Side-chain replacements in a minibinder against a kinase-like protein

The target, a kinase-like protein from Agaricomycetidae (possibly one domain of it): MAPAHMPTIKPFMSRIGIIVVDFEYSAVNPLAFDIANHFHEWTANYHSDVPHILDPSRYPTLEQRRNFYVGYLQHAASSLSDVAGESPSPASEKDLATLERQVRIWSAASHGMWAIWGIVQARDDLARGETQPEFDYIGYAQCRMQSFRREVEALGI

The starting design, a 63-residue minibinder: MRRRRSEASRRLIRLIPRHFEEGRKDGLSPDEAFERAVVALTNSDDPEDAPVARALLRLLRRR

A model of the two together, with the target as the first chain:
């Protein structure tokens, strides 16, 4: 992992994810959606024998997610300290719990969005007459939708 | 920068999170908010959106 003195958390994390297209998908989106996308990159292995299958056992643990939130919120607080005129407080347990809840909700939405992306990619391959696609985009979309259903069920809401 | 992805892909990636967030603010559950976002694409003026949305609805409704 790159040292903590690297630029903002978002660019730093994109570099370690080896996701060349993260930059193109970094539109103005909710923070929790961006974090969920990052955590899902932990589950990907695009160099494996089945690059279209995400491995849920590689998802960051609760402790790893909380450590990430602490760092992320501290960077956000540092950016605002000059303007607020009041020293930012360390992240409270309430702030961490709120962020974790939002990340879990947006994690499901992330699966759905990437499933859509997979369908579009598969259609683009077909439109180009691709007979030997390098990536099984339909299998990917199916994997992401199965994860969507699993995570929505786990949310219970 | 060169256009490496279809405009449909980029547009959908922007619009689905927005529609999902709006549904959540309206009180929909996560699955309801996502399905509403996908259904909205079946009614889109862009002819490429509806087939993609229909394919996704089939995946969403599978066991």
């Amino acid at each position: 992992m790159a040292p903590a003195h690297m630029p903002t958390i978002k660019p730093f994390m994109s570099r370690i994810g080896i996701i060349v297209v993260d930059f193109e998908y970094s539109a103005v989106n909710p923070l929790a959606f961006d974090i969920a996308n990052h955590f899902h990159e932990w589950t990907a292995n695009y160099h494996s024998d089945v690059p279209h299958i995400l491995d849920p056992s590689r998802y960051p643990t609760l402790e790893q997610r909380r450590n990430f939130y602490v760092g992320y919120l501290q960077h956000a607080a540092s950016s605002l300290s000059d303007v607020a005129g009041e020293s930012p407080s360390p992240a409270s347990e309430k702030d961490l719990a709120t962020l974790e809840r939002q990340v879990r909700i947006w994690s499901a939405a992330s699966h759905g969005m990437w499933a859509i992306w997979g369908i579009v990619q598969a259609r683009d391959d077909l439109a180009r007459g691709e007979t030997q696609p390098e990536f099984d985009y339909i299998g990917y979309a199916q994997c992401r939708m199965q994860s969507f259903r699993r995570e929505v069920e786990a949310l219970g809401i | 920068m060169r256009r490496r992805r279809s405009e449909a892909s980029r547009r959908l990636i922007r619009l689905i999170p927005r529609h999902f967030e709006e549904g959540r603010k309206d009180g929909l559950s996560p699955d309801e908010a996502f399905e509403r976002a996908v259904v909205a694409l079946t009614n889109s003026d862009d002819p490429e959106d509806a087939p993609v949305a229909r394919a996704l609805l089939r995946l969403l409704r599978r066991r």

The site is mostly helical and largely nonpolar. The binder's first helix lies along target residues including F33, I105, W106, M113 and I116. Its second reaches G112, F148 and V152, and its third meets I119, V120, M145 and R149. All structures and binding effects here are computed predictions, and none is a laboratory measurement.

1. Binder L59 rests against target M145, and its backbone hydrogen-bonds to target R149. What consequence does L to V at position 59 have for binding? Predicted binding becomes much weaker than in the starting design, which remains the running best. No reliable complex emerges. Valine is shorter and less suited to helices, so it may support neither contact well.

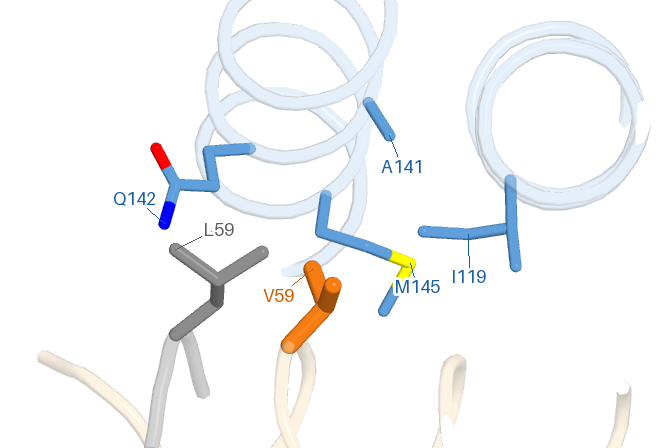
L to V at position 59 beside target I119, A141, Q142 and M145, with the old side chain gray, the new one orange and target residues blue. In every panel, a dashed line is a polar contact in that particular model; the discussion ignores those that don't recur across predictions.

2. Binder S29, in a loop, only grazes target I157. How would you characterise the outcome of S to V at position 29? Predicted binding is impaired, and the replacement is dropped. Valine does settle against I157, and binder R5 gains a salt bridge to target D124, but the pose shifts. The added contacts do not explain the loss.

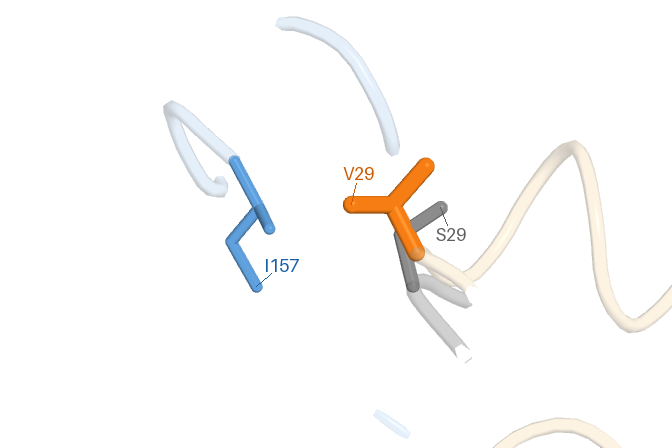
S to V at position 29, beside target I157.

3. Binder P30, in the second helix, touches target L155 and I157. Is P to R at position 30 expected to enhance or reduce affinity? It is expected to reduce it sharply, and is discarded. The binder can no longer be placed with confidence. A long, charged side chain probably suits this nonpolar patch less than a compact ring does.

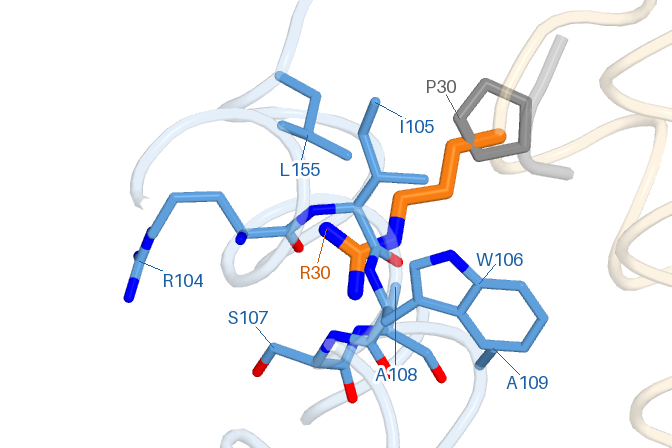
P to R at position 30, overlaid on the earlier pose near target I105, W106 and L155.

4. Binder R24 touches target I105, binder L59 meets target M145 and R149, and binder R63 brushes that same R149. If only improvements are worth making, does combining R to M at position 24, L to R at position 59 and R to A at position 63 qualify? It doesn't; predicted binding drops steeply, leaving no dependable pose. Arginine at 59 might be repelled by target R149, but the three effects cannot be separated.

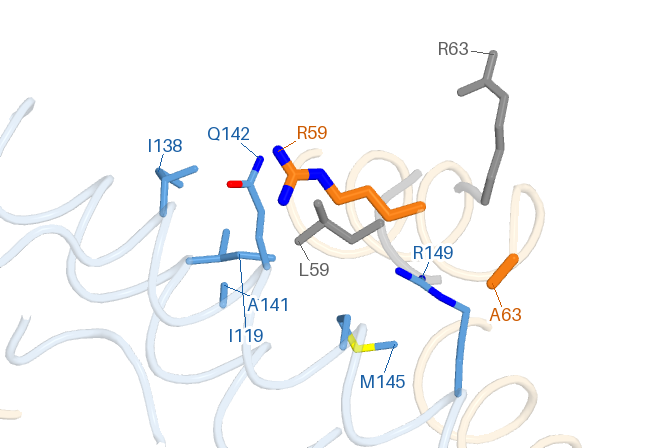
L to R at position 59 and R to A at position 63, overlaid on the earlier pose near target M145 and R149.

5. Binder F34, in the second helix, nestles among target G112, I116, M145 and F148. How does F to D at position 34 alter the interaction? The modelled interaction is greatly diminished, so phenylalanine stays. No convincing arrangement is found. Aspartate likely leaves the hollow unfilled while burying a charge among nonpolar groups.

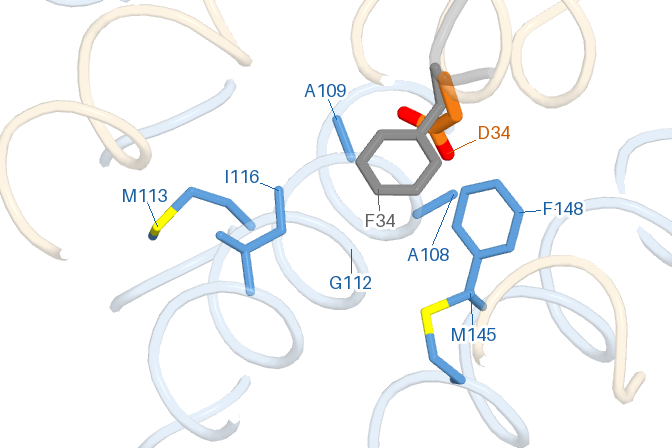
F to D at position 34, overlaid on the earlier pose near target G112, I116, M145 and F148.

6. Binder L12 touches target I116, binder R24 touches target I105, and binder R62 skims target R149. What follows from combining L to F at position 12, R to K at position 24 and R to S at position 62? Predicted binding becomes far weaker, and none is kept. The pose is uncertain. Phenylalanine could crowd I116, though no single replacement can be blamed.

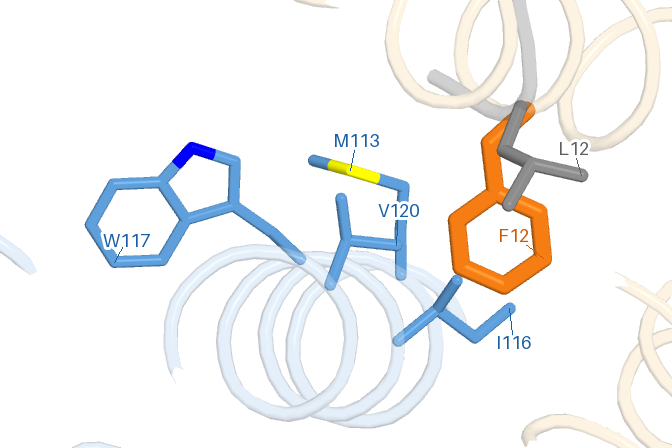
L to F at position 12, overlaid on the earlier pose near target M113, I116, W117 and V120.

7. Binder E48, in the third helix, hydrogen-bonds through its backbone to target R123. What is the outcome of E to Q at position 48? Predicted binding is essentially unchanged, and the running best stands. Glutamine keeps the backbone bond and adds another hydrogen bond to R123. That gain may simply offset losing a negative charge near arginine.

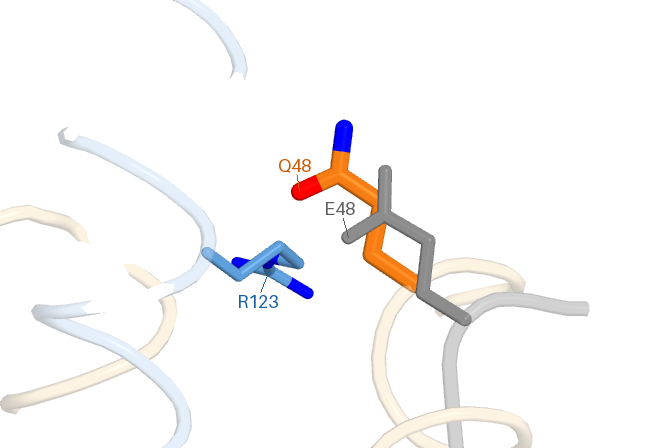
E to Q at position 48, beside target R123.

8. Binder F20, in the first helix, lies against target I105, W106 and A109. Should F to M at position 20 raise or lower affinity? It is expected to lower it greatly, so F20 is retained. The complex loses any well-defined pose. Flexible methionine, although nonpolar, probably cannot replace the ring's broad, rigid surface.

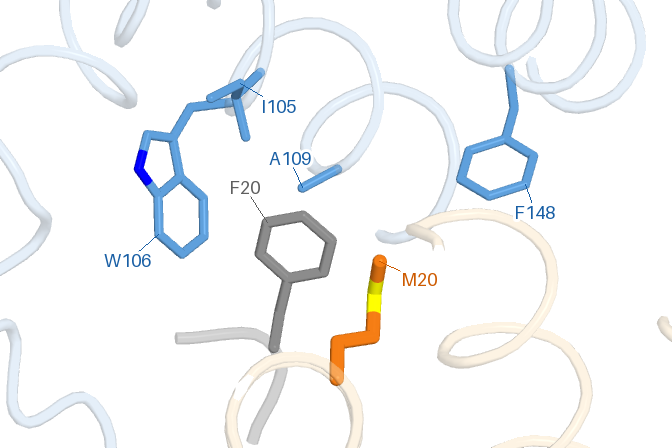
F to M at position 20, beside target I105, W106, A109 and F148.

9. Binder R24 leans on target I105. Does R to S at position 24, made alone, qualify as an improvement? It doesn't; computed binding falls a long way, with no trustworthy placement. Serine may be too short to cover I105, or arginine may help stabilise the binder itself. One contact hardly explains so large a loss.

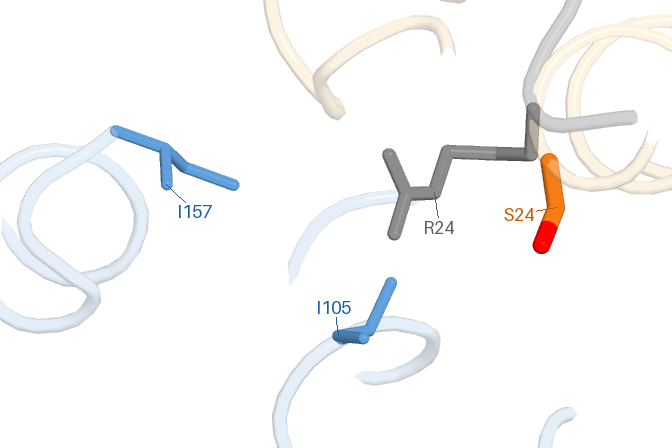
R to S at position 24, beside target I105 and I157.

10. Binder P17, within the first helix, touches target F33. How does P to I at position 17 affect the interaction? The predicted interaction is severely diminished, and isoleucine is not adopted. Its contacts cannot be reliably assigned. Branching close to the backbone may make it an awkward fit here.

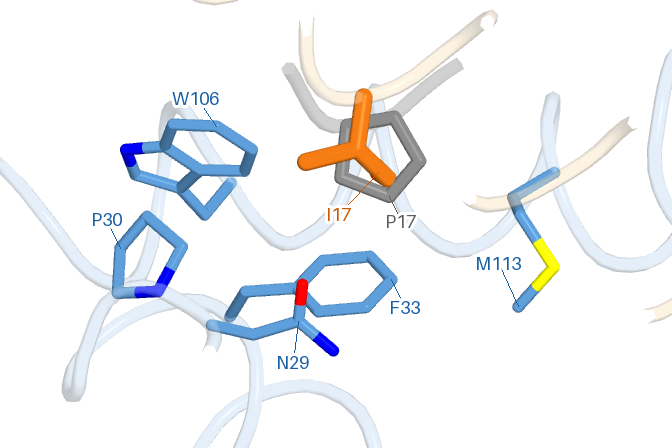
P to I at position 17, overlaid on the earlier pose near target F33, W106 and M113.

11. Binder R5 lies against target Y25 and hydrogen-bonds to it. What does R to V at position 5 do to binding? Predicted binding becomes much weaker, so arginine remains. No credible pose results. Valine has neither reach nor a side-chain hydrogen-bond donor, which plausibly loosens this end of the first helix.

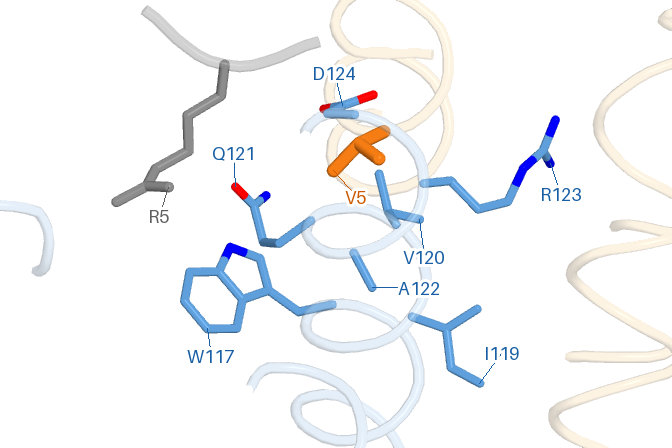
R to V at position 5, overlaid on the earlier pose near target W117, Q121 and D124.

12. Binder M1 has no lasting contact with the target. How would you describe the outcome of M to Y at position 1? Modelled binding is impaired, and the starting design is still the running best. Tyrosine finds no steady partner either, while binder S9 gains a hydrogen bond to target W117. These contacts leave the decline unexplained.

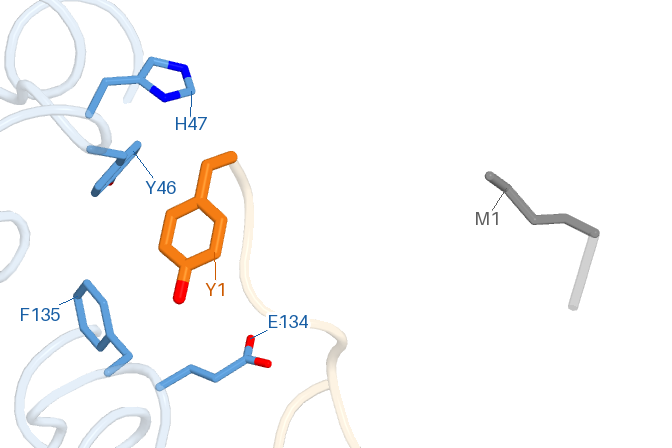
M to Y at position 1, with the old binder overlaid on the new pose near target Y46, H47, E134 and F135.

13. Binder P17 contacts only F33 on the target. Is P to K at position 17 expected to enhance or reduce affinity? It is expected to enhance it, and this variant becomes the running best. Lysine reaches target F33, W106 and M113. The pose shifts, and binder S9, I13 and R24 lose their respective contacts with target Q121, Y25 and I105. Since isoleucine did badly, removing proline is not enough; lysine's long, unbranched chain probably helps, perhaps with its charge near the aromatic rings.

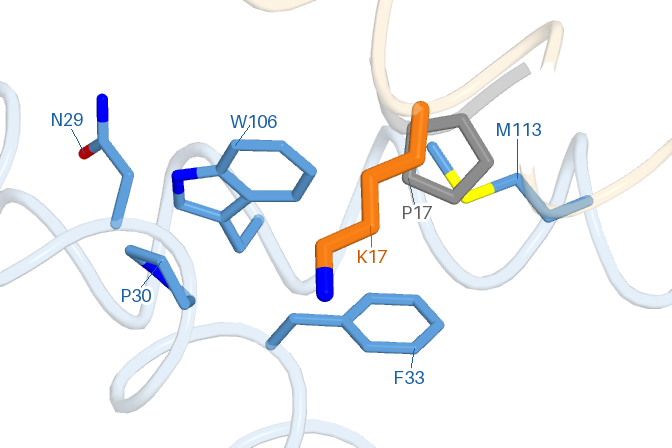
P to K at position 17, beside target F33, W106 and M113.

14. In the running best, binder F34 touches target G112 and F148. Would F to L at position 34 earn a place among improvements? It wouldn't; predicted binding goes down heavily, and the pose becomes doubtful. Taken with the aspartate result, this suggests that the hollow needs an aromatic ring's size and flatness as well as nonpolar character.

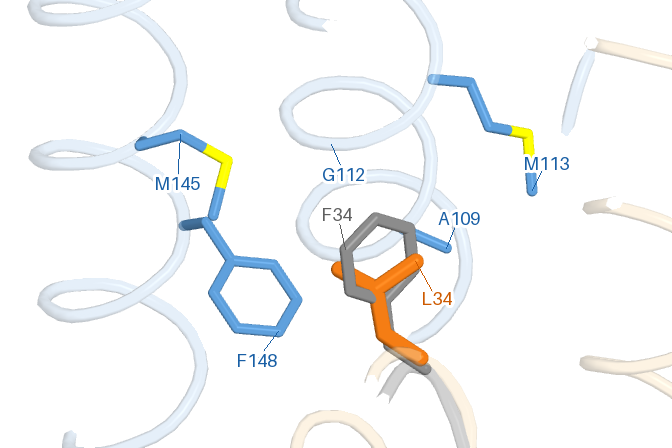
F to L at position 34, overlaid on the earlier pose near target G112, M145 and F148.

15. Binder D31, in the second helix, sits against target F148 and V152. How does D to K at position 31 change the interaction? The computed interaction is enhanced, and K31 joins the running best. Lysine touches only V152. Binder M1 gains contact with target Y46, while binder L60 loses a backbone hydrogen bond to target R149. Lysine's hydrocarbon stem may suit this nonpolar edge better than a short carboxylate does.

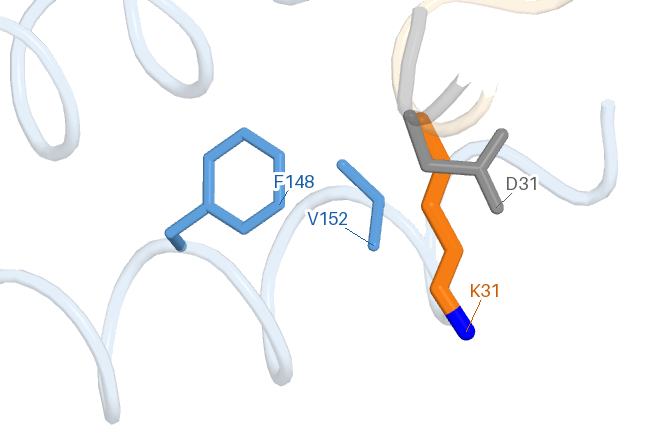
D to K at position 31, beside target F148 and V152.

16. Binder L56, in the third helix, contacts target I116, I119 and M145. What consequence does L to T at position 56 have? Predicted binding becomes stronger, and T56 is carried forward. Threonine keeps only I116, and the pose moves. Binder S9 regains its bond to target Q121, and binder I13 and F34 pick up target W114 and I116 respectively. Binder M1, L12 and V52 lose target F135, I116 and I119, in that order. The smaller side chain may let the helices settle more favorably.

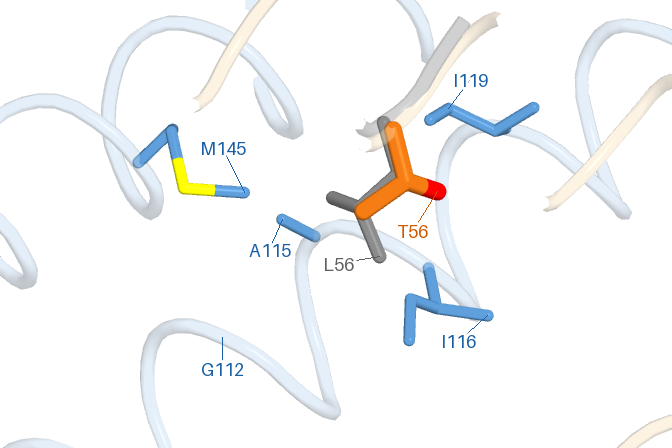
L to T at position 56, beside target I116, I119 and M145.

17. Binder A8 has no steady target contact, binder I13 touches target W114 and W117, and binder F34 meets target G112, I116 and F148. What is the outcome of combining A to R at position 8, I to M at position 13 and F to Y at position 34? Predicted binding is improved, and all three enter the running best. R8 just brushes target V120, and M13 adds target M113. Y34 adds target M145 and hydrogen-bonds to the backbone of target G112, while binder L12 recovers target I116. Fuller packing may be responsible, but this trial cannot apportion credit.

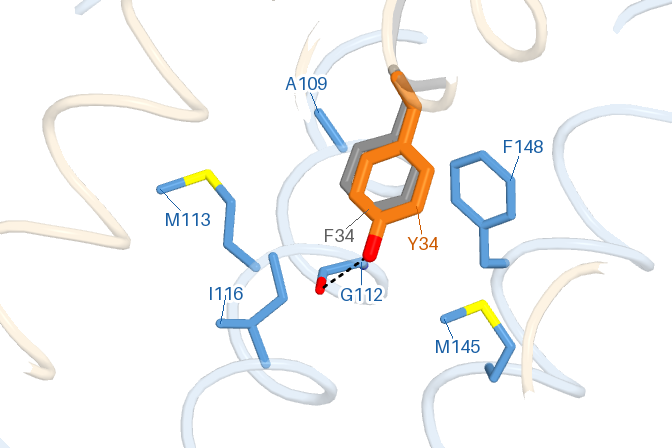
F to Y at position 34, beside target G112, I116, M145 and F148.

18. Binder Y34 hydrogen-bonds to target G112 and lies among target I116, M145 and F148. Is Y to F at position 34 expected to raise or lower affinity? It is expected to do neither appreciably, so tyrosine stays. Phenylalanine loses the bond and M145 but gains target M113. Binder R10 gains target E24 and Y25, binder M13 trades target W117 for Y25, and binder L12 loses target I116. The hydroxyl seems dispensable, which points to position 8, 13 or both for the previous gain.

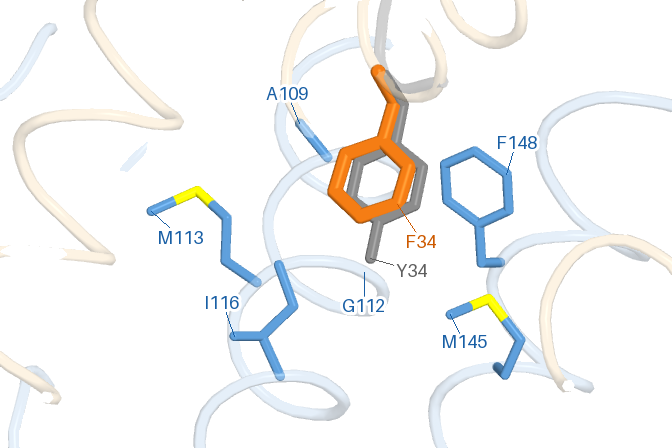
Y to F at position 34, beside target G112, M113, I116, M145 and F148.

The overall best is the design from trial 17: MRRRRSERSRRLMRLIKRHFEEGRKDGLSPKEAYERAVVALTNSDDPEDAPVARATLRLLRRR

It carries R8, M13, K17, K31, Y34 and T56. Its interface is modelled with confidence, and its predicted binding is far stronger than the starting design's.

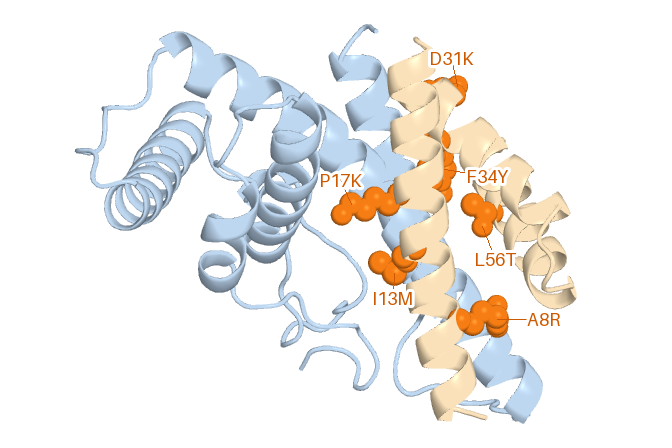
The whole final complex, with the target pale blue, the binder pale orange and side chains that differ from the start as orange spheres.

The predictions favor a binder with two aromatic anchors: phenylalanine at position 20 against target I105, W106 and A109, and phenylalanine or tyrosine at 34 between target G112, I116 and F148. They favor lysine at 17, across target F33, W106 and M113, and at 31, beside target V152. Compact proline suits binder position 30, leucine suits 59 near target M145, and threonine is preferred to leucine at 56. Binder M13 covers target M113, W114 and W117, though its benefit is never isolated.

The predictions argue against nonaromatic side chains at the anchors, arginine at 30, isoleucine at 17, valine at 29 or 59, and tyrosine at 1. Shortening the arginines at 5 and 24 is also disfavored, at least in the starting design. An added hydrogen bond or contact does not by itself ensure better predicted binding; the overall fit of the helices appears to matter more.